# Changes to a minibinder against an FHA domain-containing protein

The target was an FHA domain-containing protein from a Phycisphaerae bacterium.

Target sequence: MLPLKLIMKTEGDHERVFSMHHEEMTIGRDLSCDLRIPLPQVSSRHCRISEQGENRILENLDRSVATHVNGEKIERTILQDDDVVQIGPVVFHVSIGDGPDGRTFEIRREDDGPSV

Starting binder: SRRERLAQQIKQKIIEQYELVAEADGNSDLTEEDIEKYVQKMQEAVKNVSKELQMKLYPVLFLALADFNKEQMEEFFEYVMQIVEAYNEMQ

The two are predicted to dock like this:
């Protein structure tokens, strides 16, 4: 399964990266969530990303809140590389692949090349 | 718009402070009580600022809560409160 990362862009080419490590990643305010966002606009269990076959499925878990992908409110969708996910006030860029798309201050192997 | 440009400038300053404070070495030690305190302080501070500015500030608060220890958080939040207070005085 290709690695999935949620990337928050900061200033000056800096990025904060949150990696999906297991077959499921719950996202929400509750401390039991795999990615915890303790903000008032985020519900206790807001959404989750799960593996189903070769796909990564993003599913909204709380009808009182919205999860947006590329500006559209979703209940359940297949995530694609370069999708933009909004959870409350937080915006993540989705990266799926082994390419050099996670640009942090970490050194990348230059000879691997990007997948694009 | 002028309001949108001001909100972006404020976000820029606050993100730059986050990045400066993040350079300090340290392990996160925030308790649940600490997190609730900072979120409540932010909510009270921004209750009268524009919705646009609120949506720009909360993501930076999330990053700080995820990455900072208590000392880093106090340094960061003191700066945020000064900026928000200055914004409120301009209203």
């Amino acid at each position: 399964m290709l690695p999935l990362k949620l990337i928050m862009k900061t200033e000056g080419d800096h990025e904060r990266v949150f990696s999906m490590h297991h077959e499921e990643m719950t996202i929400g305010r509750d401390l039991s969530c795999d990615l915890r966002i303790p903000l008032p606009q985020v519900s206790s269990r807001h959404c989750r990303i799960s593996e189903q076959g070769e796909n990564r499925i993003l599913e909204n878990l709380d009808r009182s809140v919205a999860t947006h992908v590329n500006g559209e409110k979703i209940e359940r969708t297949i995530l694609q590389d370069d999708d933009v996910v909004q959870i409350g006030p937080v915006v993540f860029h989705v990266s799926i692949g082994d390419g050099p798309d996670g640009r942090t201050f970490e050194i990348r192997r230059e000879d691997d090349g990007p997948s694009v | 718009s002028r309001r949108e440009r001001l909100a972006q400038q404020i976000k820029q300053k606050i993100i730059e402070q986050y990045e400066l404070v993040a350079e300090a070495d340290g392990n996160s030690d925030l308790t649940e009580e600490d997190i609730e305190k900072y979120v409540q302080k932010m909510q009270e501070a921004v209750k009268n600022v524009s919705k646009e500015l609120q949506m720009k500030l909360y993501p930076v608060l999330f990053l700080a809560l995820a990455d900072f220890n208590k000392e880093q958080m106090e340094e960061f939040f003191e700066y945020v409160m000064q900026i928000v207070e200055a914004y409120n005085e301009m209203q």

Every structure and binding outcome described here was computed by a model, and none was measured in an experiment.

1. The first variant combined E19D and L63A. In binder helix 1, E19 had touched target H14 and hydrogen-bonded to target T10 and the E11 backbone; in helix 3, L63 had rested on target M8 and R16. The result was a predicted loss, and the starting design was kept. D19 bonded to H14 instead, while A63 only grazed M8 and T10. Alanine may have left too little hydrophobic surface, though the two effects could not be separated.

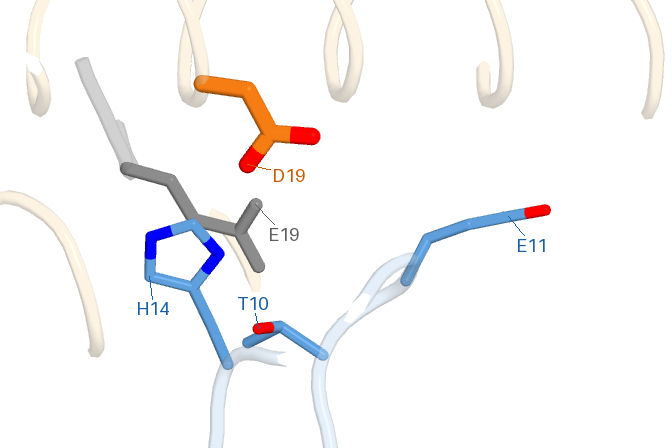
E19D beside target T10, E11 and H14, with the old side chain gray, the new one orange and target residues blue. In every panel, a dashed line is a polar contact in that particular model; some don't hold up in repeat predictions, and the text doesn't count them.

2. E19Q replaced the same glutamate, while V39Y replaced a helix 2 valine that lay against target P40. The pair was expected to hurt badly and was dropped. Q19 still touched target H14 but made neither original hydrogen bond, and Y39 spread over target P38, L39 and P40. The lost bonds or the ring's bulk could have been responsible; touching more residues need not mean a better fit.

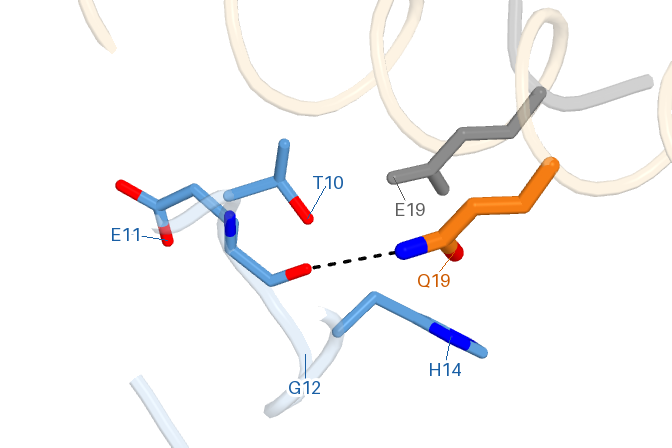
E19Q with target T10, E11, G12 and H14.

3. Next came E32D with F62R. E32, in helix 2, had touched target L31 and formed a salt bridge with target R36. F62, in helix 3, had nestled among target M8, F18, I37, P38, L39 and V90. A large predicted loss ruled the variant out. It could not be placed reliably on the target, so its contacts were unknown. Putting charged arginine into a hydrophobic patch was the likelier cause.

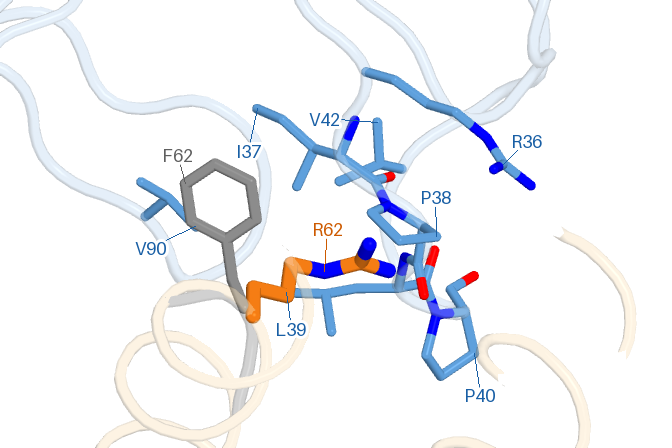
F62R, overlaid on the earlier design's pose, with target residues including I37, P38, L39 and V90.

4. A66M and A86L enlarged alanines in helices 3 and 4, neither of which had consistently touched the target. This variant was expected to help and became the best design so far. M66 reached target R16, F18 and V116, while L86 stayed off the interface. Binder L63 also picked up target T10, as E19 lost its hydrogen bond there. Methionine plausibly extended the hydrophobic contact beside F62, although L86 may have contributed through the binder's fold.

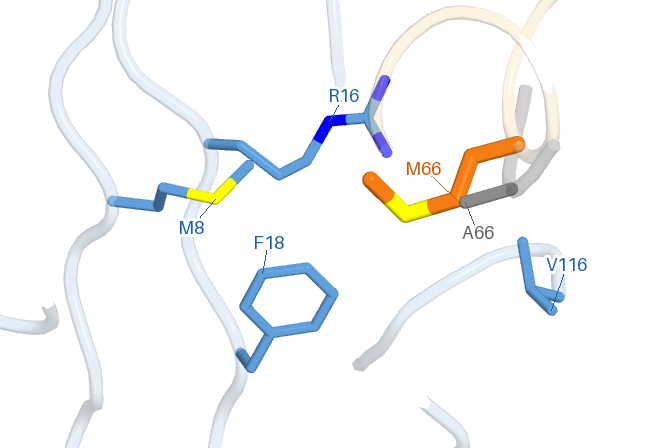
A66M with target M8, R16, F18 and V116.

5. Q8A changed a helix 1 residue that had brushed target E11, and P59V a helix 3 residue that had rested on target P89. Together they gave a predicted gain and were carried forward. A8 made no lasting contact, and V59 still met P89. Binder Y18 settled against target T10 and E11, and binder A22 against target H14. Meanwhile, binder K11 lost its salt bridge to E11, Y58 left P89, and L63 left T10. The new helix 1 packing may have outweighed those losses, but neither change could be credited alone.

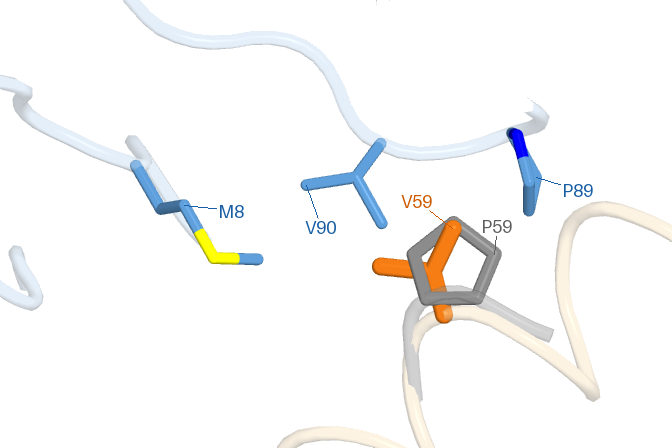
P59V with target M8, P89 and V90.

6. V21I altered a helix 1 position outside the interface, and Y58F removed the hydroxyl from a helix 3 tyrosine lying on target L39, P40 and Q41. The changes were expected to hurt and were discarded. F58 kept the same partners, and I21 found none. Binder K11 regained its salt bridge, but Y18 and A22 came away from the target, which may have mattered more.

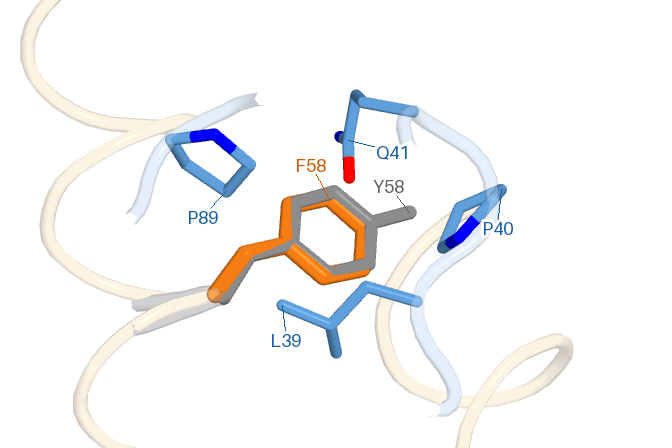
Y58F with target L39, P40, Q41 and P89.

7. E32A removed the side chain that met target L31 and R36, while L63F enlarged the one on target M8 and R16. A predicted loss left the best design so far unchanged. A32 no longer engaged the target. F63 kept its partners and added target T10, but neighboring F62 lost target V90. The missing salt bridge, or crowding between the rings, could explain the outcome.

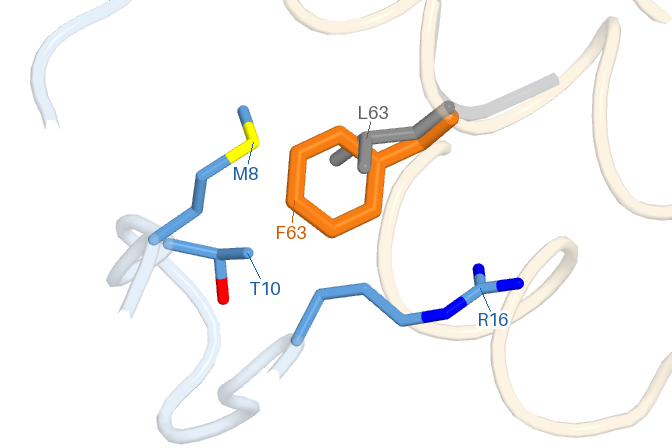
L63F with target M8, T10 and R16.

8. L61M and F62I changed adjacent helix 3 residues, the first touching target L39 and the second spanning the hydrophobic patch. The predicted loss was large, and neither was kept. M61 only skimmed L39, I62 reached just target I37 and L39, and the binder shifted, taking Y58 off target P40 and Q41. Isoleucine probably lacked the reach of the aromatic ring, suggesting that hydrophobicity alone was not enough.

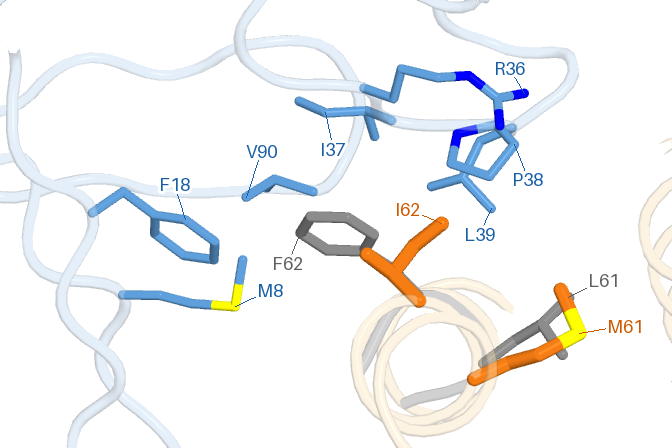
F62I and L61M with target M8, F18, R36, I37, P38, L39 and V90.

9. E32W replaced the glutamate at target L31 and R36, and L65A shortened a helix 3 leucine that had grazed target P38. This combination was expected to hurt greatly and was set aside. W32 lay on L31 and P38 with no salt bridge, and A65 had no regular partner. The binder shifted, and Y18 and A22 lost their contacts. Added bulk apparently did not replace the charge pairing, though L65A may also have been costly.

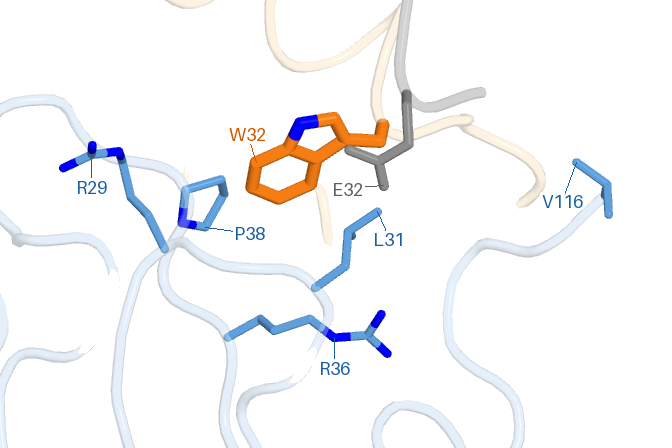
E32W with target R29, L31, R36, P38 and V116.

10. L65A appeared again, now with E32I, replacing the same residues near target P38, L31 and R36. The variant was rejected with a large predicted loss. I32 touched only L31, A65 brushed target V116, and binder Y18 and A22 again disengaged. Both L65A variants lacked the salt bridge, so any role for leucine in supporting the binder's helices remained a guess.

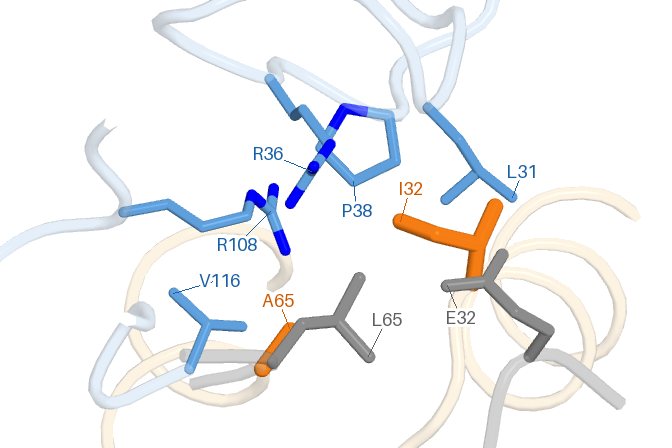
E32I and L65A with target L31, R36, P38, R108 and V116.

11. I15Y changed a helix 1 residue in light contact with target E11, and Y58K replaced the ring on target L39, P40 and Q41. Expected to hurt severely, the pair went no further. Y15 pressed against E11, but K58 retained only Q41 and the binder moved. Flexible, charged lysine was probably a poor substitute for a ring covering leucine and proline.

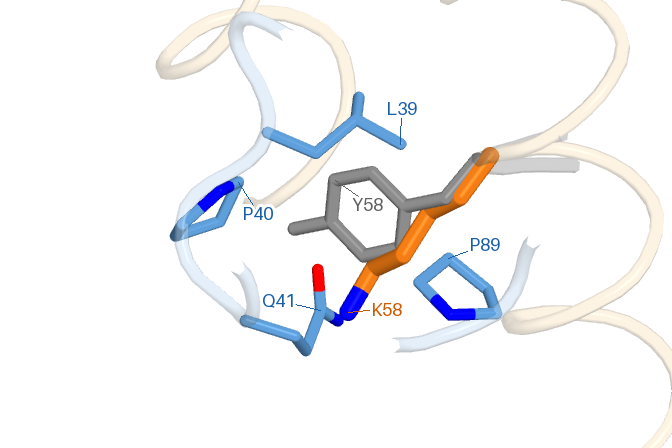
Y58K with target L39, P40, Q41 and P89.

12. A24I changed a binder loop residue with no regular target contact, while L61I reshaped the leucine on target L39. The outcome was a large predicted loss, so both were dropped. I24 stayed off the interface, I61 scarcely reached L39, and Y18 and A22 lost their contacts, although others formed elsewhere. Isoleucine branches closer to the backbone than leucine, which may have disturbed the helix packing.

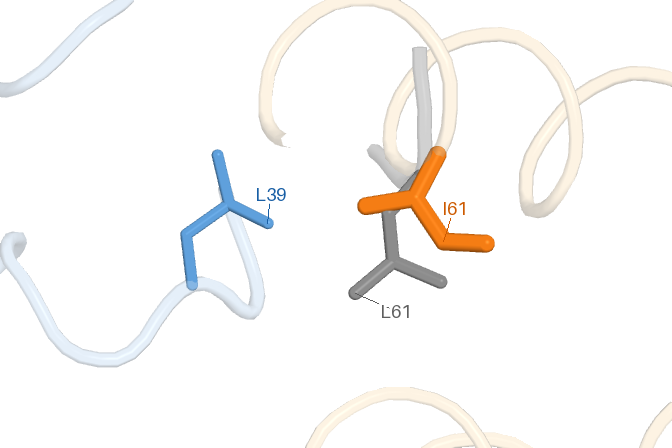
L61I with target L39.

13. A24R, at the same loop position, was paired with L63P, which replaced the leucine on target M8 and R16. These changes were expected to hurt a great deal and were not retained. Neither new residue held a contact, and binder Y18 and A22 lost theirs. Proline lacks the backbone hydrogen needed within a helix, so it probably distorted helix 3 as well as removing leucine's packing.

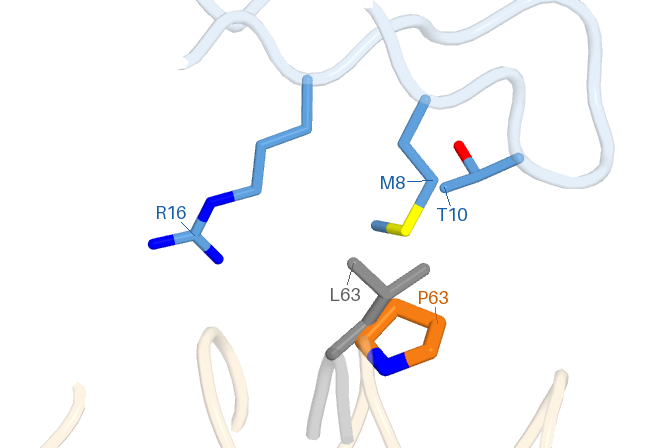
L63P with target M8, T10 and R16.

14. A22D replaced the helix 1 alanine against target H14, and A24Y the loop alanine outside the interface. The best design so far stayed in place after a predicted loss. D22 kept the H14 contact and added a hydrogen bond, Y24 found no partner, and the binder shifted. The contacts did not explain this result.

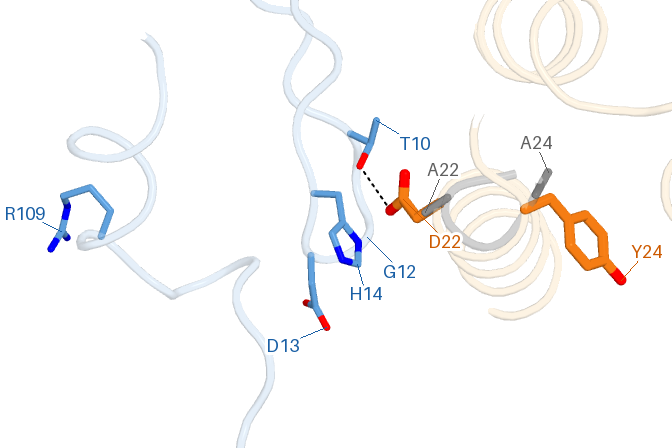
A22D and A24Y with target T10, G12, D13, H14 and R109.

15. E19D shortened a glutamate that by then had no stable target contact, and V59P restored the original proline where valine had touched target P89. This was a predicted gain, and the variant became the best design so far. D19 hydrogen-bonded to target H14, P59 met P89, and binder Y58 regained P89, though M55 left target Q41. Either change may have helped. E19D had accompanied a loss in variant 1, suggesting that L63A or the different background mattered there. The reversion also hinted that valine was not essential to the gain in variant 5.

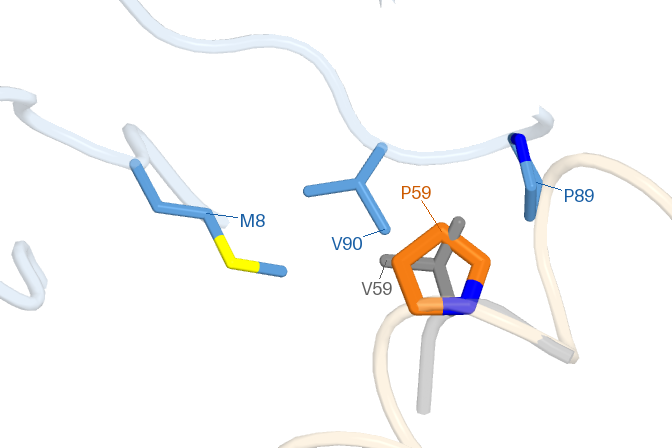
V59P with target M8, P89 and V90.

16. D19F and A22P replaced the residues that had met target H14 through a hydrogen bond and through packing, respectively. They were expected to hurt and were left out. F19 merely grazed target G12, and P22 held no contact. Losing the hold on H14 was a likely cause, perhaps compounded by proline straining helix 1.

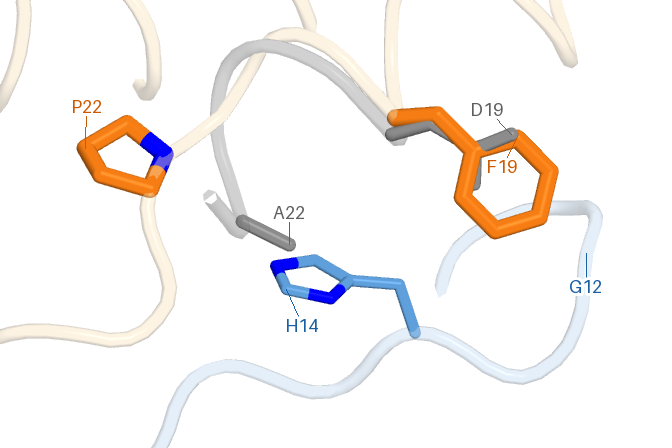
D19F and A22P with target G12 and H14.

The best design overall was variant 15, which carried Q8A, E19D, A66M and A86L. It showed a large predicted gain over the start, and its interface was modelled with confidence.

Final binder: SRRERLAAQIKQKIIEQYDLVAEADGNSDLTEEDIEKYVQKMQEAVKNVSKELQMKLYPVLFLALMDFNKEQMEEFFEYVMQIVELYNEMQ

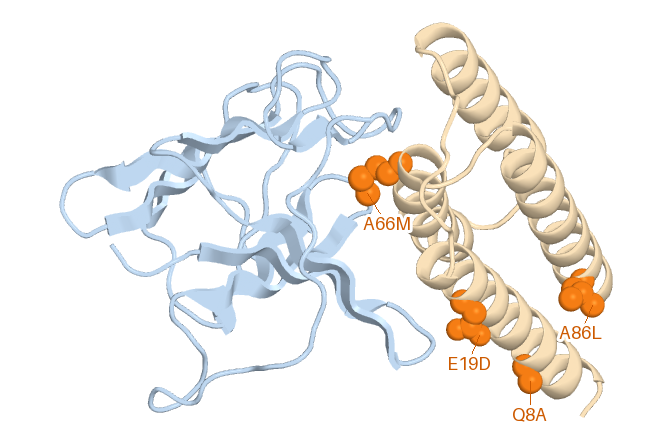
The final complex, with the target pale blue, the binder pale orange and the side chains that differ from the start as orange spheres.

For this target, the predictions favored a hydrophobic face on binder helix 3. At its center, aromatic F62 covered target M8, F18, I37, P38, L39 and V90, while Y58 lay across target L39, P40, Q41 and P89. Leucine was preferred at 61, against target L39, and at 63, against target M8 and R16. Methionine at 66 extended the face to target F18 and V116.

At the edges, the predictions favored binder E32 paired with target R36, and a helix 1 that placed Y18 against target T10 and E11 and the short D19 and small A22 against target H14. Binder D67 formed a salt bridge with target R16 in both the starting and final designs, but was never varied.

Predicted losses accompanied positive charges at binder positions 58 or 62, removal of the hydroxyl at 58 or the ring at 62, replacement of the leucines at 61, 63 or 65, tyrosine at 39, proline at 22 or 63, and every substitute tried for E32. Because all changes came in pairs, these preferences remained inferences about individual positions.